# Designing a minibinder for a Flavobacteriales response regulator

How can a binder cover a greasy patch while satisfying the opposite charges around it? This site, on a response regulator from a Flavobacteriales bacterium, has leucine, isoleucine and methionine along a helix, with acidic residues at one end and basic residues at the other. All structures and binding effects here are computed predictions, not experimental measurements.

Target sequence: MTELIAPPMLDTSPLHVMLVDDEDDYHLITRMMLRKAGFLGRLTVFMDPNEAMDHLKNGQDRPDVLLVDINMPATNGFEFLTECQQQDLITCGSTTVVMCSSSNRPVDMEQASRTGCVQEYIEKPLTAEQFNRIAAGHFQRLHHRVNA

Starting 68-residue binder: MTWEQFDRVLDKMEAAMKRRGQNLSKEIERFRSIHRILSRRAKAIGDPDYGVDELMEEFMEVVIRNSQ

Computed backbone of the complex, before any changes:
């Protein structure tokens, strides 16, 4: 009797995901959803965008996927991303940037599109299925870059 | 499990902790907040109990960590 092998799953063990969101409830929810997705990589979380920028300045632990909340009180997500780009703290082709919002405002979606660096805009909370699509897209972009 | 079942677990645990003098009110409030977030998302994606099993696992870890 031959057992069927499950379809190949995406190997996320090398992935580093960074979340910047000033609400710790969403840190827990994101961890839960990544676990539900079968995520085997590493999740780094920051409540304070300045602490996230300090981490990125280290240069040795830059994320593959960056999830950024838009509505943060002192430095919003767009301001954070702009500063990261100006200081060369992220490389848009290497880091998949996702903007996250508690509401689905057309103006925020348009602003995200205009950055040229934001790969997706999602409504919070991130689902396991959305994460799997984001991770798959990240690997596809890396594949094209290497093979181009 | 269902979100209704989850709420009943939270209610019973809150009552039990209060009787024992344990203060987990912030933790319970956090889990009720996350319940509202996930229930709304679950309805929007058409999977009414989406995330409940995962949240129950997290809650039980908190309960165990805070028991003597």
């Amino acid at each position: 009797m031959t057992e069927l092998i499950a379809p190949p799953m995406l190997d996320t063990s090398p992935l580093h995901v960074m979340l910047v969101d000033d609400e710790d409830d969403y840190h827990l929810i994101t961890r839960m959803m990544l676990r539900k997705a079968g995520f085997l990589g590493r999740l780094t979380v920051f409540m304070d965008p300045n602490e996230a920028m300090d981490h990125l300045k280290n240069g040795q632990d830059r994320p593959d996927v960056l999830l950024v909340d838009i509505n943060m009180p002192a430095t919003n997500g767009f301001e954070f991303l702009t500063e990261c780009q100006q200081q060369d703290l992220i490389t848009c082709g290497s880091t998949t940037v996702v903007m996250c919002s508690s509401s689905n405002r057309p103006v925020d979606m348009e602003q995200a599109s205009r950055t040229g660096c934001v790969q997706e805009y999602i409504e919070k909370p991130l689902t396991a299925e959305q994460f799997n699509r984001i991770a798959a897209g990240h690997f596809q972009r890396l594949h094209h870059r290497v093979n181009a | 499990m269902t979100w209704e079942q989850f709420d009943r677990v939270l209610d019973k645990m809150e009552a039990a902790m209060k009787r024992r003098g344990q203060n987990l009110s912030k933790e319970i409030e956090r889990f009720r907040s996350i319940h509202r977030i996930l229930s709304r998302r679950a309805k929007a994606i058409g999977d009414p109990d989406y995330g409940v099993d995962e949240l129950m696992e997290e809650f039980m870890e908190v309960v165990i960590r805070n028991s003597q």

The binder meets the site with its second and third helices. Each design alters the reference, the best binder so far, and is compared with it. Residues belong to the binder unless identified as the target's.

## Design 1

Q: What is the predicted impact on binding strength of S to H at position 33 and Y to D at position 50?

A: Predicted strength decreases sharply, and no reliable pose emerges. In the reference, S33 hydrogen-bonds to target D25, while Y50 packs against target M33, K36 and T127 and hydrogen-bonds to target A128 and E129. A short aspartate probably cannot replace that ring, though either change could be responsible.

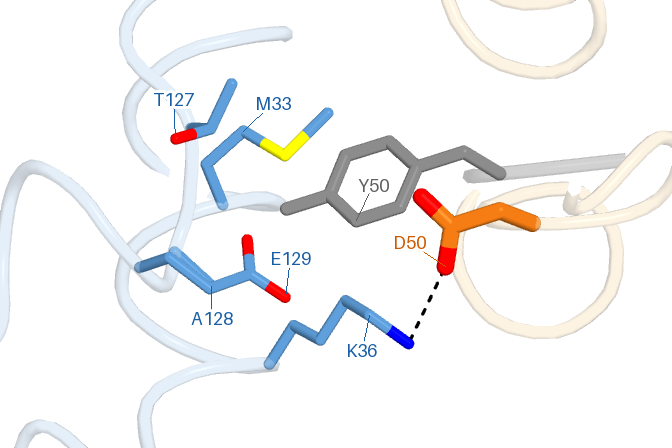
Y to D at position 50 near target M33, K36, T127, A128 and E129, with the old side chain gray, the new orange and target residues blue. These views use one predicted model apiece and draw its polar contacts as dashes; a bond that most other predictions lack is treated as absent in the text.

## Design 2

Q: After G to W at position 51, is the binder predicted to bind more or less avidly?

A: More avidly, it seems, and this becomes the reference. G51, in the third helix, only grazes target M32 and M33; W51 rests against target M32 and T127. The ring likely fills empty space over a greasy surface, outweighing losses such as the S33 hydrogen bond.

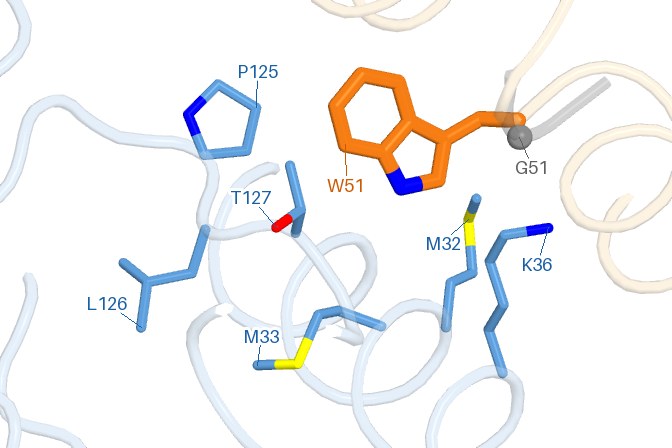
G to W at position 51, with target M32, M33, K36 and T127.

## Design 3

Q: Keep, cut or indifferent: S to I at position 33 with Y to H at position 50?

A: Cut; predicted binding worsens greatly, with no dependable pose. S33 hardly reaches target D25, but Y50 lies against target K36, T127 and E129. Histidine may be too small there, or isoleucine unwelcome beside an acid.

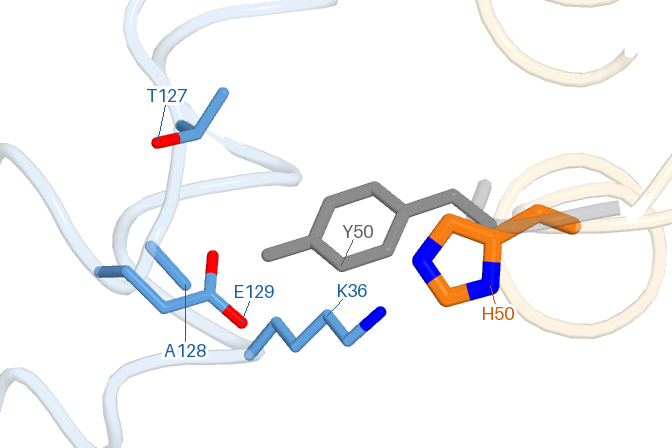
Y to H at position 50, with target K36, T127, A128 and E129.

## Design 4

Q: Which way does predicted affinity move with I to R at position 45?

A: Steeply downward, and the pose becomes uncertain. I45, in the second helix, merely brushes target T127, which hardly explains the loss. A long, charged side chain may fit poorly here.

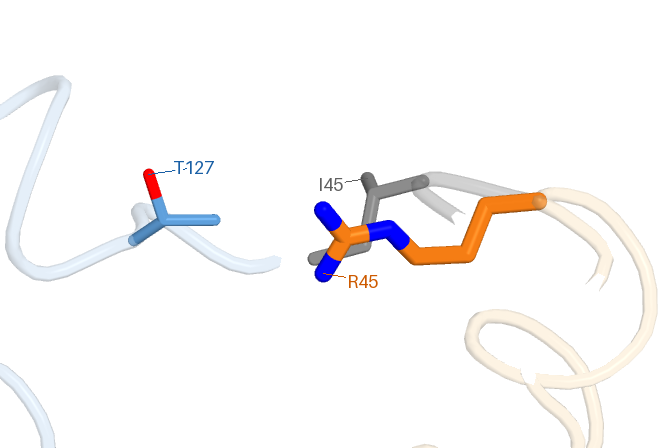
I to R at position 45, with target T127.

## Design 5

Q: How do L to A at position 55 and E to A at position 61 affect predicted binding strength?

A: It decreases sharply, leaving no trustworthy pose. In the third helix, L55 covers target M32 and E61 forms a salt bridge with target R35. Alanine offers neither the bulk nor the charge, and the two effects are not separated.

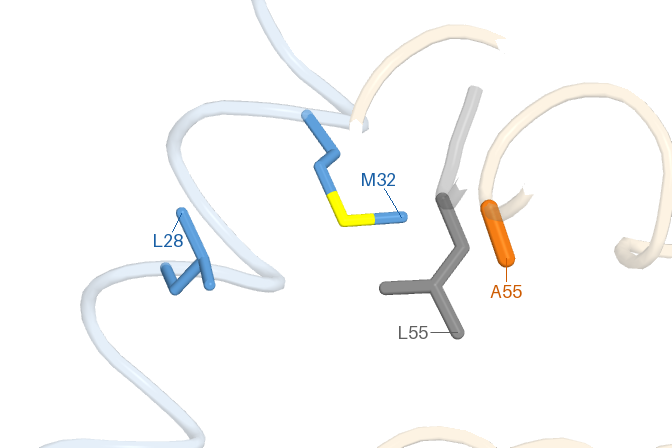
L to A at position 55, with target L28 and M32.

## Design 6

Q: After S to R at position 33 and A to S at position 42, is modelled binding more or less avid?

A: More avid, it seems, and both changes enter the reference. Where S33 scarcely meets target D25, R33 forms a salt bridge with it. Position 42 has no steady contact either way, so arginine's reach and charge are the likelier cause.

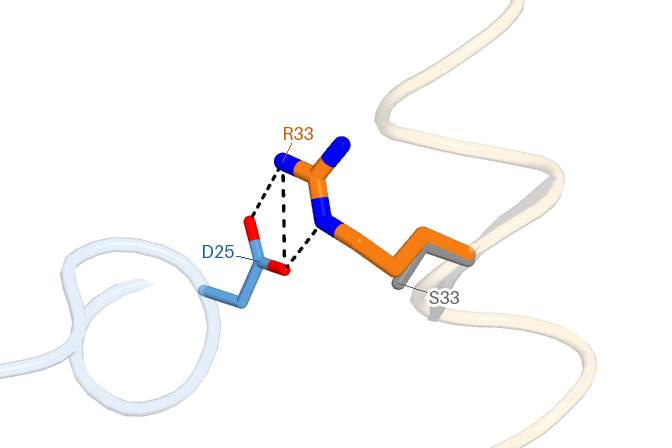
S to R at position 33, with target D25.

## Design 7

Q: What is the call on R to Q at position 30 with E to V at position 61?

A: Keep; predicted binding improves, giving a new reference. R30 has salt bridges with target D24 and D25, whereas Q30 hydrogen-bonds to both. V61 gives up the bridge to target R35. Meanwhile R41 trades hydrogen bonds to target P125 and Q130 for a bridge to target E123. That rearrangement may help, but neither change can be credited alone.

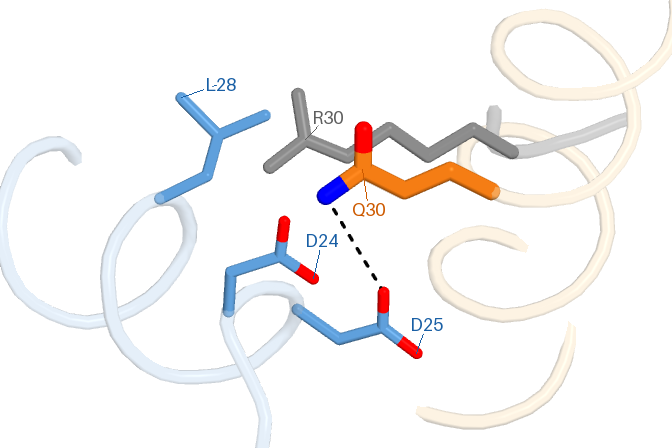
R to Q at position 30, with target D24, D25 and L28.

## Design 8

Q: Where does predicted affinity go with Q to K at position 30 and I to R at position 45?

A: Far downward. K30 replaces glutamine's hydrogen bonds with a salt bridge to target D24 and packing on target D25 and L28. I45 by now lies against target M33 and P125, and R45 loses both contacts. Given design 4, arginine is the stronger suspect.

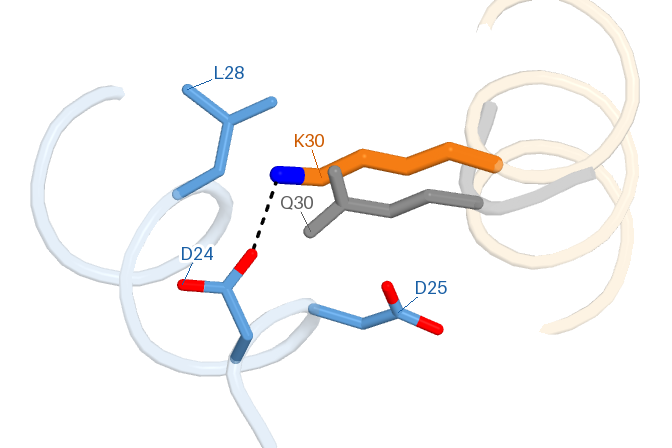
Q to K at position 30, with target D24, D25 and L28.

## Design 9

Q: What does N to D at position 23 do to predicted binding strength?

A: It decreases. Neither version of this loop residue steadily touches the target, so contacts do not explain the result.

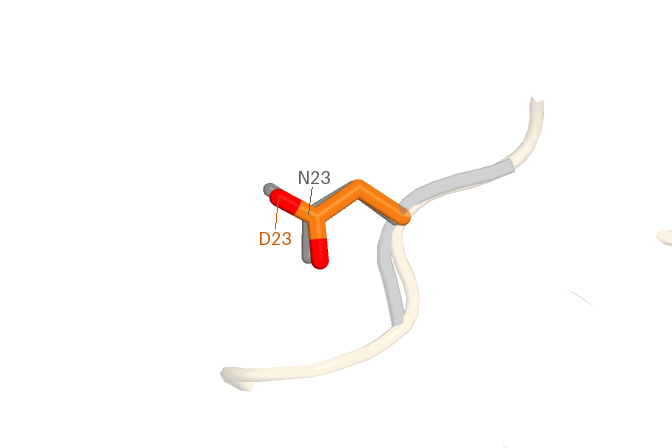
N to D at position 23, with no target residue close enough to draw.

## Design 10

Q: After A to E at position 44 and D to E at position 47, is binding expected to be more or less avid?

A: Less avid, it seems. A44 only skims target T127, but E44 puts a negative charge near target E123, and R41 loses its bridge to that acid. Repulsion is plausible, although loop position 47 also loses a faint contact with target K36.

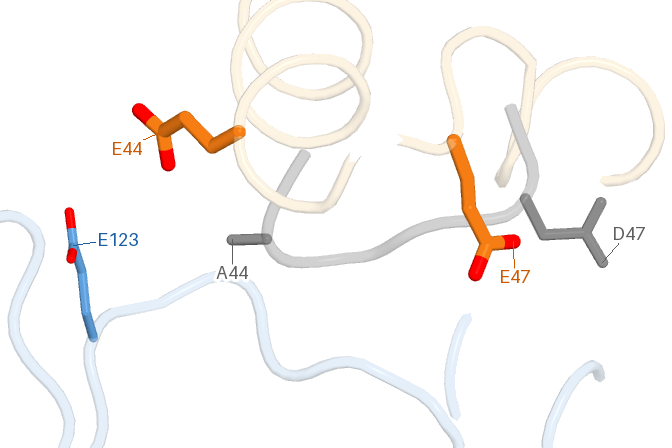
A to E at position 44 and D to E at position 47 near target E123, with the old binder laid onto the new pose.

## Design 11

Q: Keep, cut or indifferent: N to D at position 23 with Q to K at position 30?

A: Indifferent; predicted binding is about flat, so the reference stays. D23 remains out of contact, while K30 bridges to target D24 and packs against target D25 and L28. Since D23 alone is unfavorable, lysine seems tolerated and may even compensate.

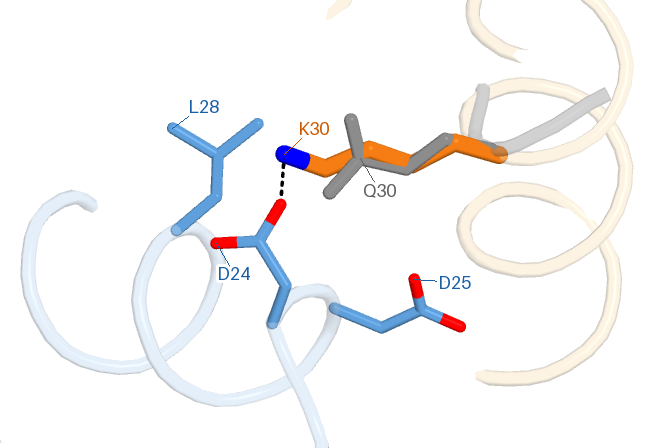
Q to K at position 30, with target D24, D25 and L28.

## Design 12

Q: Which way does predicted affinity move with Q to I at position 22 and V to A at position 52?

A: Upward, and both changes join the reference. Neither loop position 22 nor third-helix position 52 has a steady target contact, before or after. Contacts leave the gain unexplained; an effect on the binder's own fold is possible.

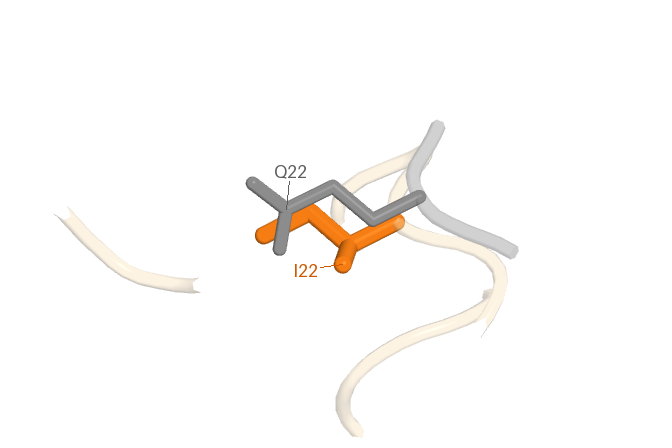
Q to I at position 22, with no target residue close enough to draw.

## Design 13

Q: What is the predicted impact of I to E at position 37 and R to Q at position 40?

A: Predicted binding strength drops sharply, with no reliable pose. I37 nestles against target Y26, I29 and P125, whereas R40 has no lasting contact. Placing a charge among those largely nonpolar groups is the likelier problem.

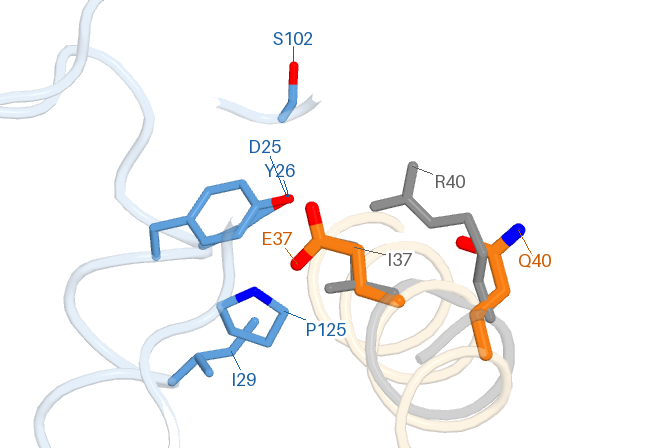
I to E at position 37 and R to Q at position 40, laid onto the earlier pose, with target Y26, I29 and P125.

## Design 14

Q: After R to G at position 33, is modelled binding more or less avid?

A: Much less avid, it seems. The salt bridge to target D25 disappears, and glycine may also loosen the second helix. This single change supports arginine's role in design 6.

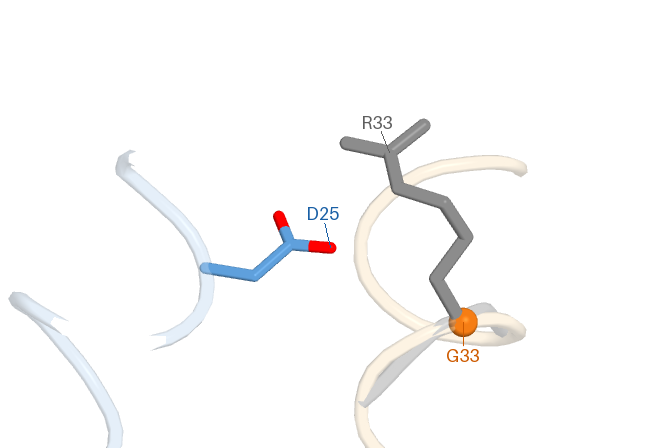
R to G at position 33, with target D25.

## Design 15

Q: What is the call on R to E at position 40 with Y to E at position 50?

A: Cut; predicted binding worsens greatly. E50 keeps tyrosine's packing against target K36 and even adds a salt bridge, while position 40 stays out of contact. R41 stops packing against target E123. The lost ring or the added negative charge may outweigh the new bridge.

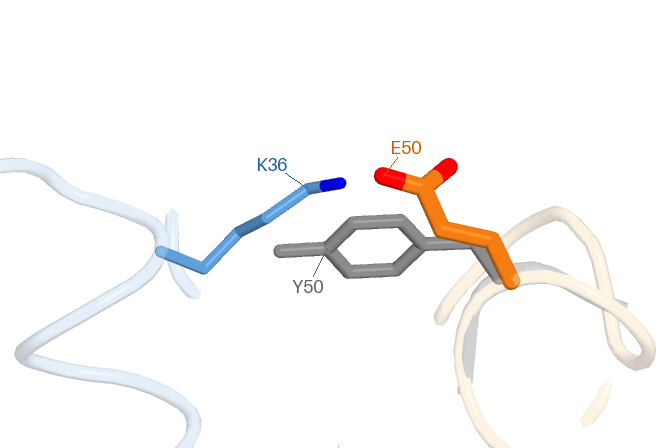
Y to E at position 50, with target K36.

## Design 16

Q: Where does predicted affinity go with L to M at position 38?

A: Essentially nowhere, and the reference keeps leucine. Both side chains only graze target I29 and M33 from the second helix, so their similar size and greasiness probably make them interchangeable.

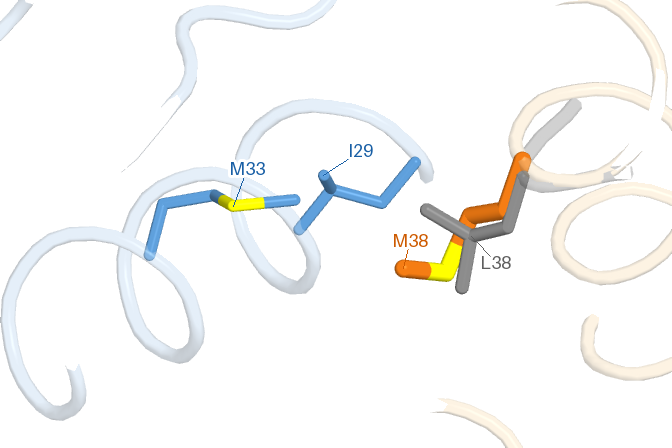
L to M at position 38, with target I29 and M33.

## Design 17

Q: How do L to W at position 38 and E to D at position 58 affect predicted binding strength?

A: It decreases sharply, and no convincing pose remains. L38 lightly touches target I29 and M33; E58 lies across target L28 and M32 and bridges to target R31 and R35. Tryptophan may crowd the interface, aspartate may fall short, or both.

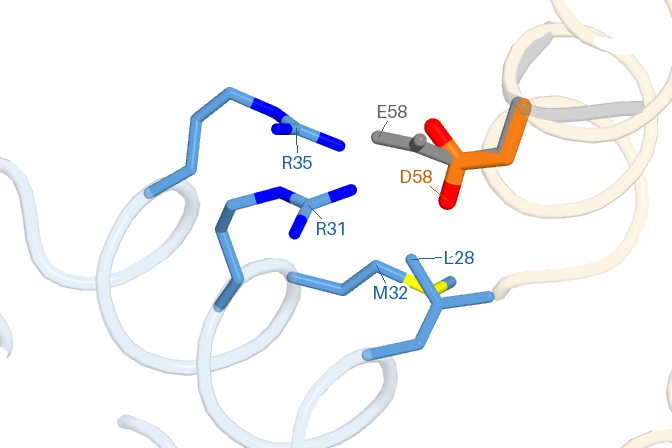
E to D at position 58, laid onto the earlier pose, with target L28, R31, M32 and R35.

## Design 18

Q: After I to E at position 37, is binding expected to be more or less avid?

A: Far less avid, it seems, with no dependable pose. This change alone suffices to reproduce design 13's outcome, suggesting that target Y26, I29 and P125 need a nonpolar partner.

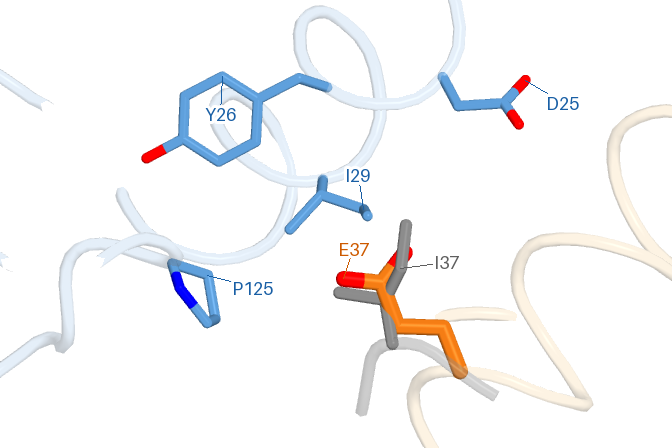
I to E at position 37, with target D25, Y26, I29 and P125.

## Design 19

Q: Keep, cut or indifferent: Y to V at position 50 with E to N at position 58?

A: Cut; predicted binding worsens greatly. V50 loses contact with target K36. N58 still touches target L28 but gives up target M32 and both salt bridges. Each shorter side chain may contribute.

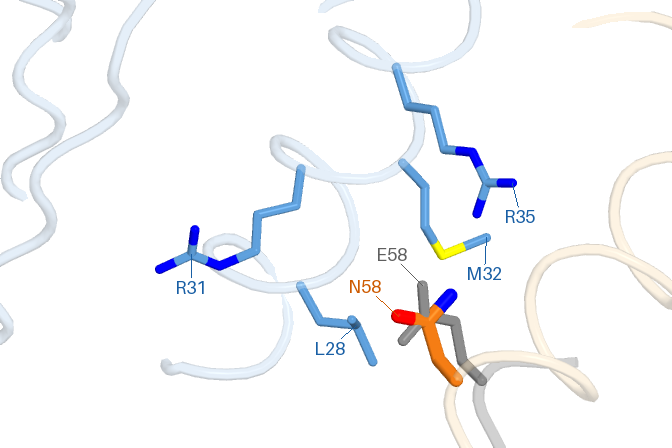
E to N at position 58, with target L28, R31, M32 and R35.

## What this target wants

Design 12 is the overall best, with a confidently modelled interface and far better predicted binding than the start. It carries I22, Q30, R33, S42, W51, A52 and V61.

Final binder: MTWEQFDRVLDKMEAAMKRRGINLSKEIEQFRRIHRILSRRSKAIGDPDYWADELMEEFMVVVIRNSQ

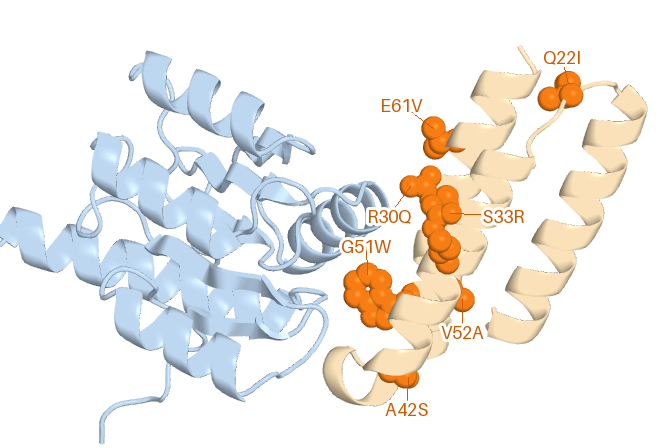
The final complex, with the target pale blue, the binder pale orange and side chains that differ from the start as orange spheres.

The predictions favor a nonpolar center. F31, I34, I37 and I45 cover target Y26, L28, I29, M33 and P125, while the large W51 ring and L55 lie on target M32. Y50 rests against target K36; every replacement fares badly, though none is tested alone.

Around that center, they favor long, complementary side chains: R33 for target D25, R41 for target E123, and E54 and E58 for the target's R31 and R35 pair. Position 30 suits glutamine and appears to tolerate lysine.

The predictions argue against glutamate at 37, arginine at 45, glycine at 33 and aspartate at 23. Less certainly, they discourage an acid at 44, great bulk at 38 and shorter side chains at 55 or 58. An added salt bridge does not by itself guarantee better predicted binding.